Scientist: The target is a bacterial endonuclease of the thermonuclease family.

Target sequence: MKISKKQIKLLIALLKDPRKFLIALFLFTFAYILNYDSGSYINAKVSRVVDGDTIEAKFEDEELKIRLFGIDAPESDQAYGKMAAQFLNAIVLNKEVVLNVKDEDKYGRILAIVYLNDKDINQVMVKNGFAWAYEHYSDLYVNEQNYAKENKKGLWVDENPIEPYKWRKQIRLK

Starting binder sequence: EEEDEEEDEEEQRRNAEEQYQQMRKVLEDIYVTDGDDGDNEESQAELQESLQQLEASFQAMLAQ

Backbone model:
Amino acid sequence: MKISKKQIKLLIALLKDPRKFLIALFLFTFAYILNYDSGSYINAKVSRVVDGDTIEAKFEDEELKIRLFGIDAPESDQAYGKMAAQFLNAIVLNKEVVLNVKDEDKYGRILAIVYLNDKDINQVMVKNGFAWAYEHYSDLYVNEQNYAKENKKGLWVDENPIEPYKWRKQIRLK
Amino acid sequence: EEEDEEEDEEEQRRNAEEQYQQMRKVLEDIYVTDGDDGDNEESQAELQESLQQLEASFQAMLAQ
């Protein structure tokens, strides 16, 4: 690890000024906290697949509703939506999975990466064309989406598939 | 005209079977681990359960 002369001068200046030191310490600890919170793992047994990006799983007698992080599957009334749900169901139903918890929304849904047998199932869904990479959350699955597009996997057989969020806005009843 | 409809239905069936076979390959790949022979029987039982569920879903889709 190499520290530049400019960085050394900046560090010395911060140590001479208590207020700047406190600000730098706050920024450093804030960045550490942001990086630290990404590794929560729990074991759960999948009890139900709701759709292609939502499952329910039992953890210590509690039912958790889990949203697959970083992906967006077609809606149930959208092309490939039923197929995506059926595929996810075949993979994970009644299986023990490891959930890498990324967040929890205000409705109590856990946003997680789902692992089965050490395989990233969120990645499997995108790579095989059963879900879109949802870039607003993460860049995790952009490469897998490109693979699915190039190889015309799943929903990418359609030349102009409609993104699920556009579908929700344009086709939602009313 | 009727021949065109039969060709479209046959193509749709063929496409559905291709998707089903790709899904089977994905399921098999989930349970493949290099050098992991100690859990092979349990992993094979889980794979067979997943394949049975996939087969049931495919048959239900064809019945529609």

Colleague: All structures and binding outcomes here are computed predictions, not measurements.

Scientist: What do Ala16→Leu, Met23→Gln and Asp29→Glu do in the binder's first helix?

Colleague: They give a better predicted binder, which becomes the baseline. Leu16 grazes target Met83, whereas alanine had no steady contact. Gln23 keeps methionine's packing against target Phe87 and Phe130 but loses Met83, and Glu29, like aspartate, only brushes target Lys119. These small shifts don't reveal which replacement helps.

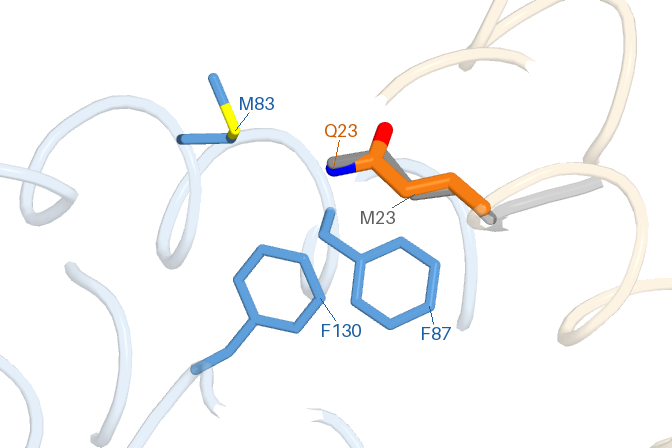
Met23→Gln is shown near target Met83, Phe87 and Phe130, with the old side chain gray, the new one orange and target residues blue. Throughout, dashed lines are the polar contacts of just the one model drawn; the text follows the consensus of the predictions, so the two can differ.

Scientist: How about Tyr31→Phe in the first helix and Gln53→Leu in the second?

Colleague: The pair is predicted to be neutral, so the baseline stays. Without the hydroxyl, Phe31 settles against target Lys95 and Leu116, which tyrosine only skimmed. Leu53 reaches target Leu93 as well as Ala90. Binder Glu49 gains a salt bridge to target Lys95, but binder Ile30 loses its packing against target Lys119, so gains and losses may cancel.

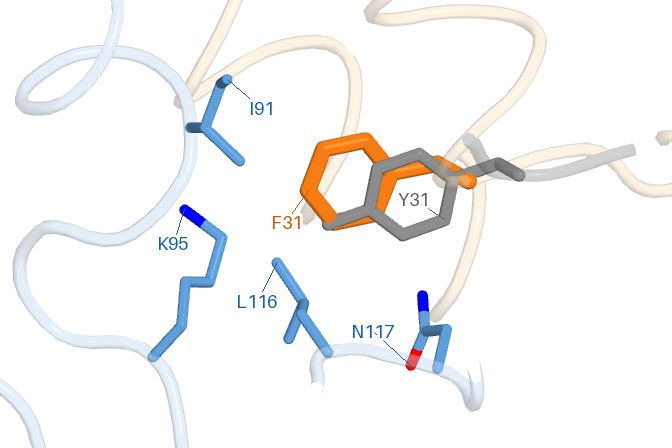
Tyr31→Phe is shown with target Ile91, Lys95, Leu116 and Asn117.

Scientist: And a glutamate in each helix, Gln21→Glu and Ala60→Glu?

Colleague: This is expected to make little difference, and neither is kept. Binder position 21 has no lasting target contact either way. Glu60 adds a hydrogen bond to target Gln86 that alanine cannot make, with no evident benefit here.

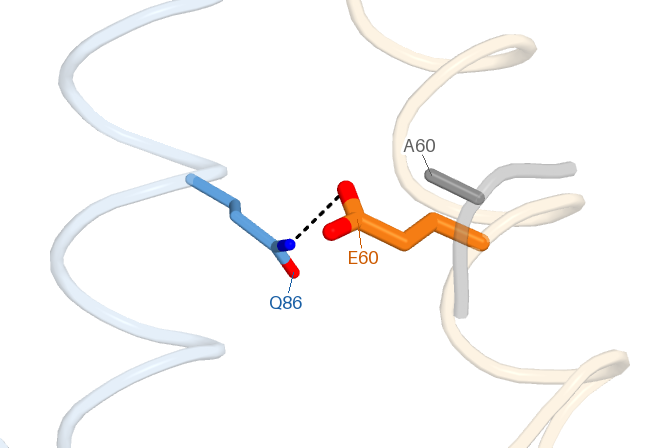
Ala60→Glu appears beside target Gln86.

Scientist: What happens with Val26→Leu and Ile30→Trp in the first helix?

Colleague: They are predicted to be severely damaging. In the baseline, Val26 rests against target Phe87 and Asn128, while Ile30 meets target Ile91 and Lys119 and makes a backbone hydrogen bond to Asn117. The variant has no reliable binding arrangement, perhaps because this patch cannot fit the larger side chains.

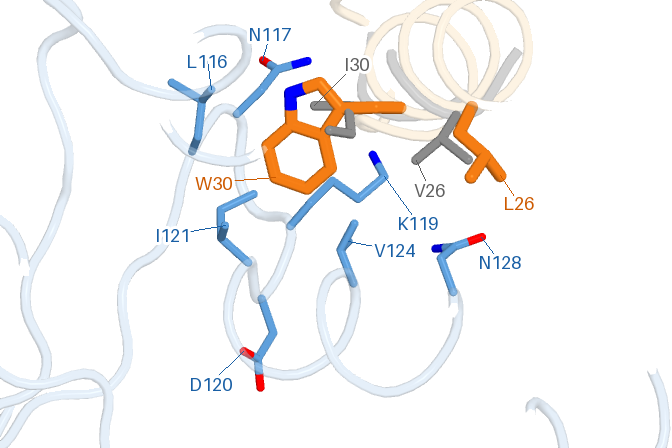
Ile30→Trp and Val26→Leu are laid onto the baseline pose near target Leu116, Lys119, Ile121, Val124 and Asn128.

Scientist: Suppose that valine shrinks instead, with Val26→Ala alongside Glu29→Met?

Colleague: That makes a poorer predicted binder. Ala26 still meets target Phe87 and Asn128, and Met29 remains marginal at target Lys119. Binder Leu16 packs closer to target Met83, and binder Gln22 and Gln23 gain hydrogen bonds to the target backbone, but Ile30 loses its bond to target Asn117. Alanine may fill the space less well than valine, though its effect isn't isolated.

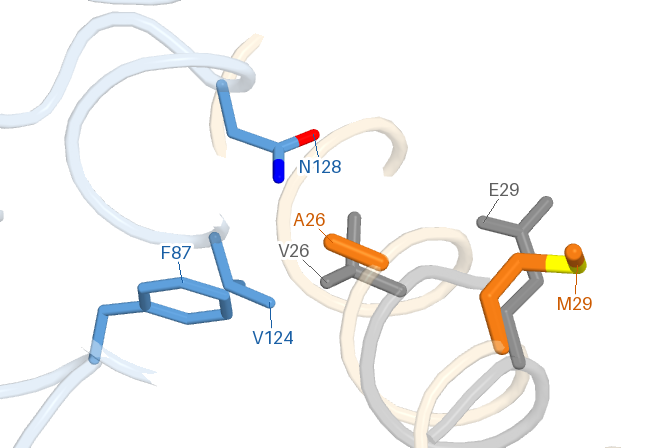
Val26→Ala and Glu29→Met are drawn with target Phe87, Val124 and Asn128.

Scientist: What about Gln22→Met, with Glu46→Phe, Ser50→Ala and Gln53→Asp in the second helix?

Colleague: Expect these to hurt badly. In the baseline, Ser50 hydrogen-bonds to target Lys95 and the backbone of Ala90. Binder Glu46 and Gln53 lean on those same two residues, and Gln22 grazes target Lys153. The variant cannot be placed with confidence. Losing the serine hydroxyl is one plausible cause among several.

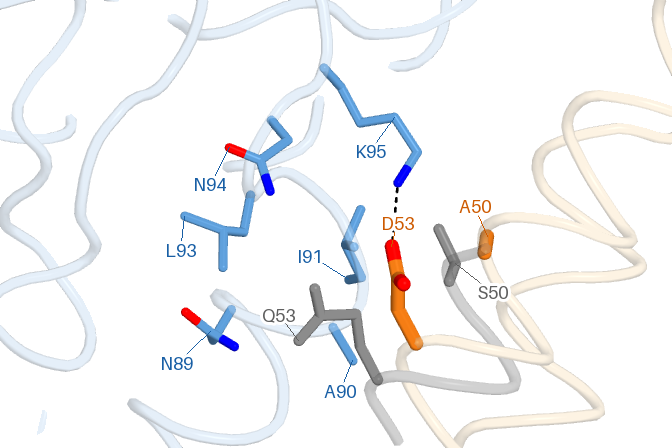
Gln53→Asp and Ser50→Ala are shown near target Asn89, Ala90, Leu93 and Lys95.

Scientist: How do Val26→Ile, Ser43→Thr, Leu54→Tyr and Met61→Asp fare?

Colleague: The variant is a far poorer predicted binder, with no dependable placement. In the baseline, Val26, Leu54 and Met61 lie against target Phe87, Ala90 and Gln86 respectively, and Ser43 just reaches target Asn117. Added bulk at 26 or 54, or a charge at 61, could disrupt that packing.

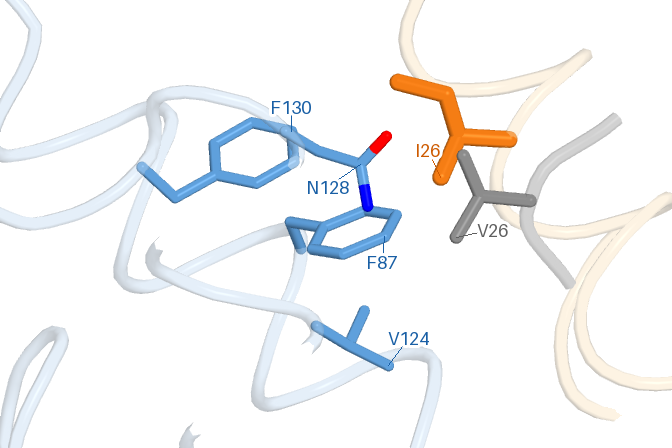
Val26→Ile appears among target Phe87, Val124, Asn128 and Phe130.

Scientist: And Val26→Glu, Tyr31→Phe and Gln53→Val?

Colleague: These are predicted to be strongly deleterious, leaving the new contacts uncertain. Phe31 is tolerated in an earlier variant, so suspicion falls on the others. Glu26 would bring a charge beside the ring of target Phe87, and Val53, facing target Ala90, suits a helix less well than glutamine.

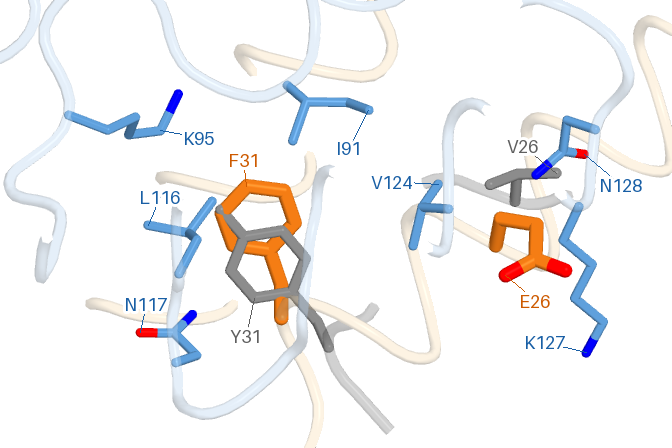
Tyr31→Phe and Val26→Glu are drawn with target Ile91, Lys95, Leu116, Val124 and Asn128.

Scientist: What comes of Gln23→Ile and Tyr31→Gln in the first helix?

Colleague: A much poorer predicted binder, with no convincing bound arrangement. Methionine and glutamine at binder position 23 both fit against target Phe87 and Phe130, where isoleucine, branched near the backbone, may not. Gln31 also removes a ring near target Lys95 and Leu116, so either replacement could be responsible.

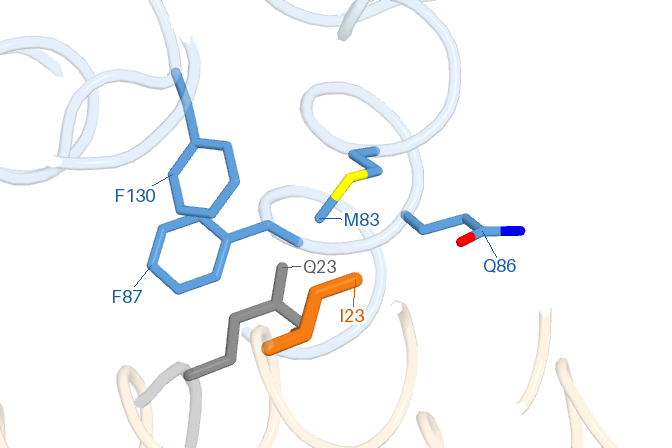
Gln23→Ile is shown with target Met83, Gln86, Phe87 and Phe130.

Scientist: What if Tyr31→Phe is paired with Ser50→Ala?

Colleague: That is predicted to be harmful. Phe31 nestles against target Ile91, Lys95 and Leu116, and binder Gln53 gains a hydrogen bond to target Asn89. But Ala50 loses serine's bonds to target Ala90 and Lys95, keeping only faint contact with Ala90. Given the earlier tolerance of Phe31, the missing serine hydroxyl is the likelier cause.

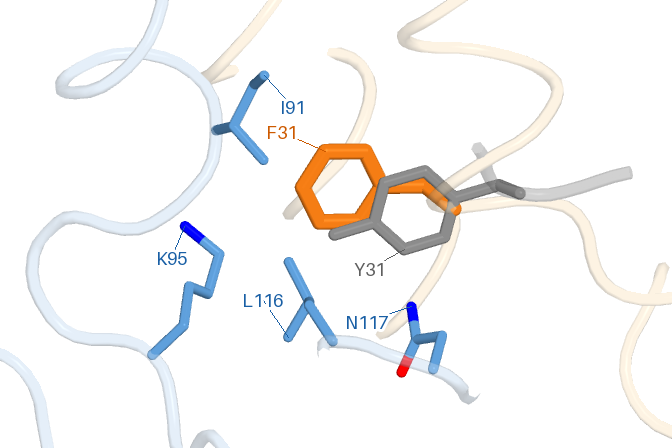
Tyr31→Phe appears beside target Ile91, Lys95, Leu116 and Asn117.

Scientist: How about replacing an acid in each helix, Glu29→Tyr and Glu49→His?

Colleague: It is expected to hurt. Tyr29 lies against target Lys119 and His49 hydrogen-bonds to target Lys95, where the glutamates made only glancing contact. Binder Ile30 shifts from target Lys119 to Ile121, and binder Tyr31 gains contacts too. The contacts don't explain the decline, though losing negative charge near the lysines might.

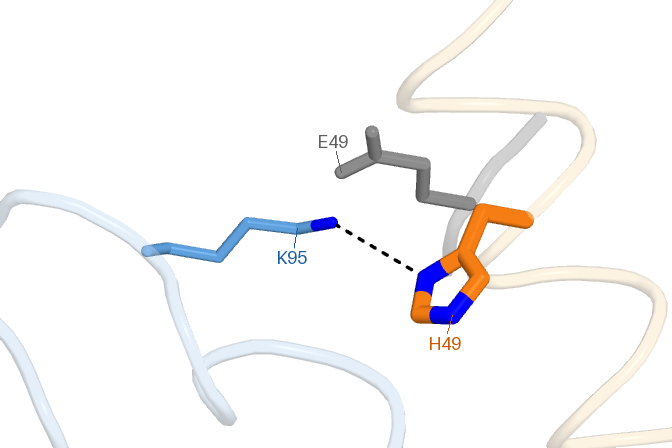
Glu49→His is drawn with target Lys95.

Scientist: And Gln22→Met, Glu49→Met and Met61→Tyr?

Colleague: Together they are predicted to be deleterious. Met22 only skims target Asn128 and Lys153, Met49 loses the light contact with target Lys95, and Tyr61 meets target Met83 instead of Gln86. The lost charge or the altered packing may matter, but the two can't be separated.

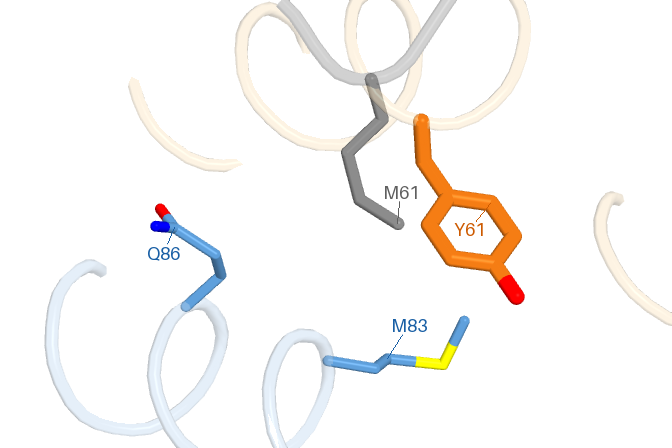
Met61→Tyr is shown near target Met83 and Gln86.

Scientist: What does a valine in each helix do, Leu27→Val and Ser50→Val?

Colleague: The result is a poorer predicted binder. Leu27 sat against target Ile91, whereas the shorter Val27 scarcely reaches it or Phe87. Val50 contacts target Ala90 and Ile91 but cannot make serine's hydrogen bonds. A new bond from binder Tyr31 to the backbone of target Ile91 apparently doesn't compensate.

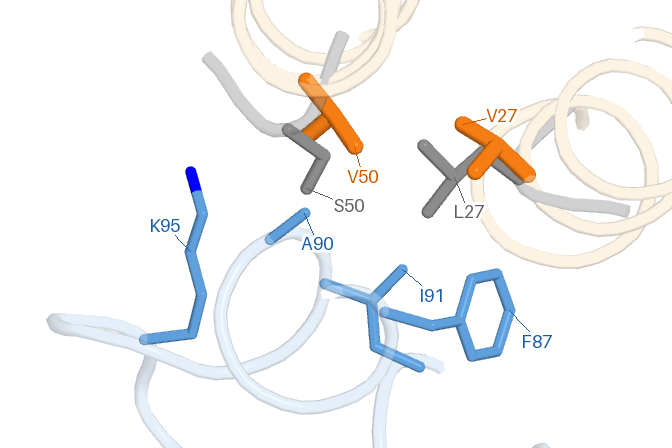
Ser50→Val and Leu27→Val appear with target Phe87, Ala90, Ile91 and Lys95.

Scientist: What about the neighbors Glu29→Asn and Ile30→Arg?

Colleague: They are predicted to be very harmful, and no trustworthy complex emerges. Arginine puts a positive charge where isoleucine met target Ile91 and Lys119, while Asn29 removes a nearby negative one. That probably suits neither the nonpolar patch nor the lysine.

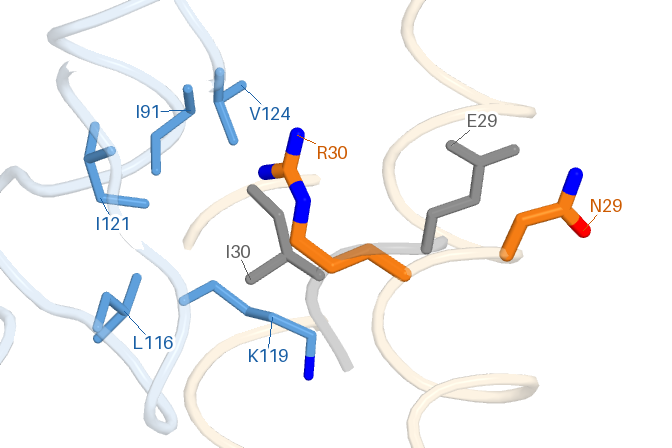
Ile30→Arg and Glu29→Asn are laid onto the baseline pose near target Ile91, Leu116, Lys119 and Ile121.

Scientist: And Leu27→Arg, Glu29→His and Met61→Ala?

Colleague: This is a far poorer predicted binder whose position on the target is unresolved. Burying Arg27 against target Ile91 would probably be costly, although removing the acid near target Lys119 or shortening the side chain facing target Gln86 could contribute.

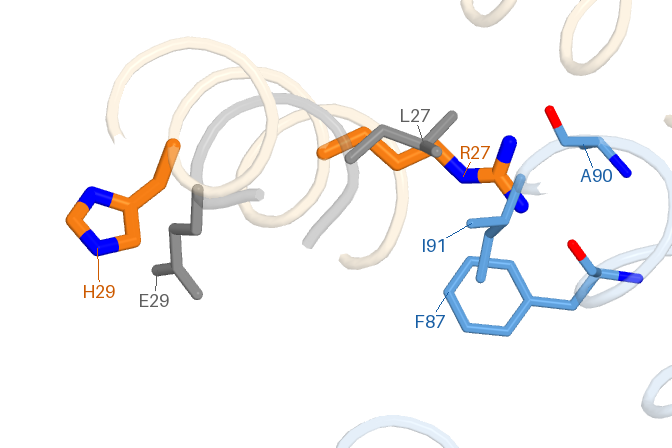
Glu29→His and Leu27→Arg are overlaid on the baseline pose with target Phe87, Ala90 and Ile91.

Scientist: How do Gln19→Asn, Tyr31→Leu, Glu46→Asp and Ser50→Tyr turn out?

Colleague: They are expected to hurt greatly, with no clear way of binding. Tyrosine may be too large for serine's place beside target Ala90 and Lys95. The shorter Asn19 and Asp46 might also fail to reach target Met83 and Lys95, and Leu31's part is unknown.

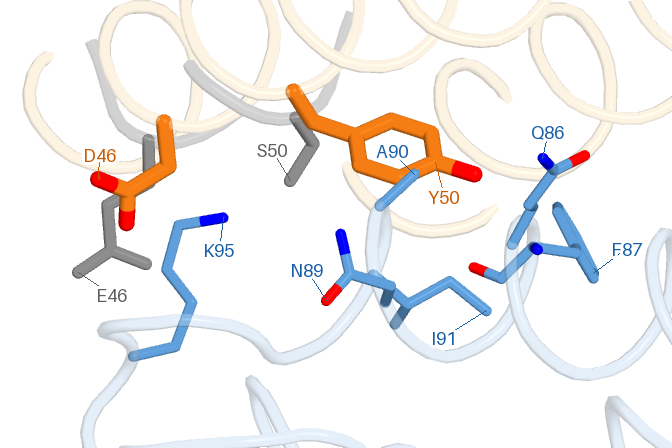
Ser50→Tyr and Glu46→Asp are overlaid on the baseline pose near target Phe87, Ala90, Ile91 and Lys95.

Scientist: What happens when Gln53→Leu comes with Ala60→Glu in the second helix?

Colleague: The pair is predicted to be beneficial, and this variant becomes the baseline. Leu53 keeps the contact with target Ala90 and adds nonpolar packing against Leu93, while Glu60 gains a hydrogen bond to target Gln86. Each appears earlier in a neutral variant, so small gains may add up here, or their earlier partners may have offset them.

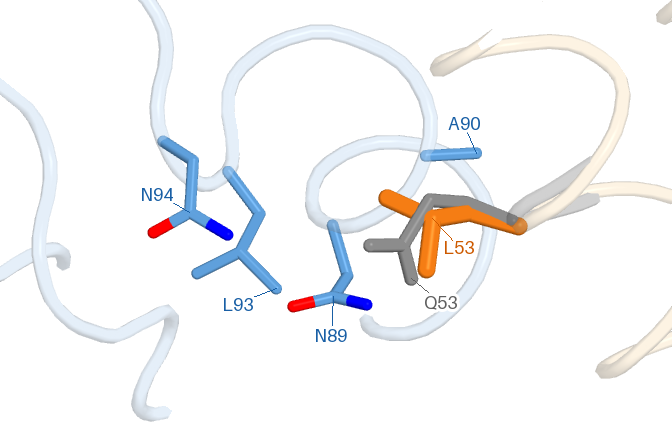
Gln53→Leu is shown with target Asn89, Ala90, Leu93 and Asn94.

Scientist: From there, what about Tyr31→Phe, Glu46→Gln, Ser57→Gly and Phe58→His?

Colleague: They are predicted to be advantageous and are all kept. Phe31 turns light contact with target Lys95 and Leu116 into packing, and Gln46 stays against Lys95. Gly57 loosens the contact with target Gln86, and position 58 still has no steady partner. Binder Asn15 gains a hydrogen bond to target Tyr80, while binder Val32 loses its backbone bond to target Lys119. Phe31 may contribute, but earlier variants carrying it show no improvement, so it can't take the credit alone.

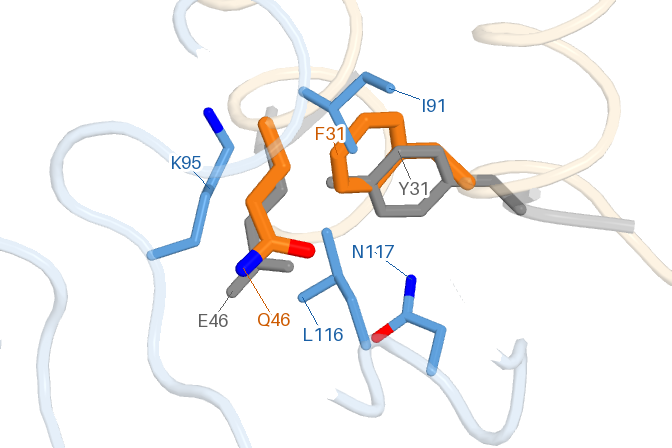
Tyr31→Phe and Glu46→Gln are drawn with target Ile91, Lys95, Leu116 and Asn117.

Scientist: Which design is best overall?

Colleague: That one, a far better predicted binder than the start, with a confidently modelled interface. It carries Ala16→Leu, Met23→Gln, Asp29→Glu, Tyr31→Phe, Glu46→Gln, Gln53→Leu, Ser57→Gly, Phe58→His and Ala60→Glu.

Its sequence is: EEEDEEEDEEEQRRNLEEQYQQQRKVLEEIFVTDGDDGDNEESQAQLQESLQLLEAGHQEMLAQ

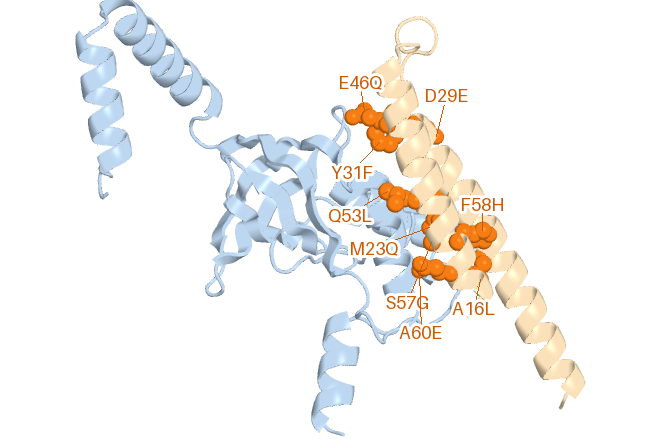
The whole final complex is shown with the target pale blue, the binder pale orange and side chains that differ from the start as orange spheres.

Scientist: So what does this target want from a binder?

Colleague: The predictions favor a closely fitted nonpolar face on the first helix, with Val26, Leu27 and Ile30 against target Phe87 and Ile91, and an aromatic ring at 31 against target Lys95 and Leu116. Flexible binder Gln19 and Gln23 cover target Met83, Phe87 and Phe130.

On the second helix, they favor the small, hydrogen-bonding Ser50 at target Ala90 and Lys95, leucines at 53 and 54 around Ala90, Gln46 against Lys95, and Met61 across target Met83 and Gln86.

They disfavor variants that add charge or change size at binder positions 26, 27 and 30, replace Ser50, or remove the acids at 29 and 49 near the target's lysines. Because the replacements come in groups, each of these preferences remains an inference.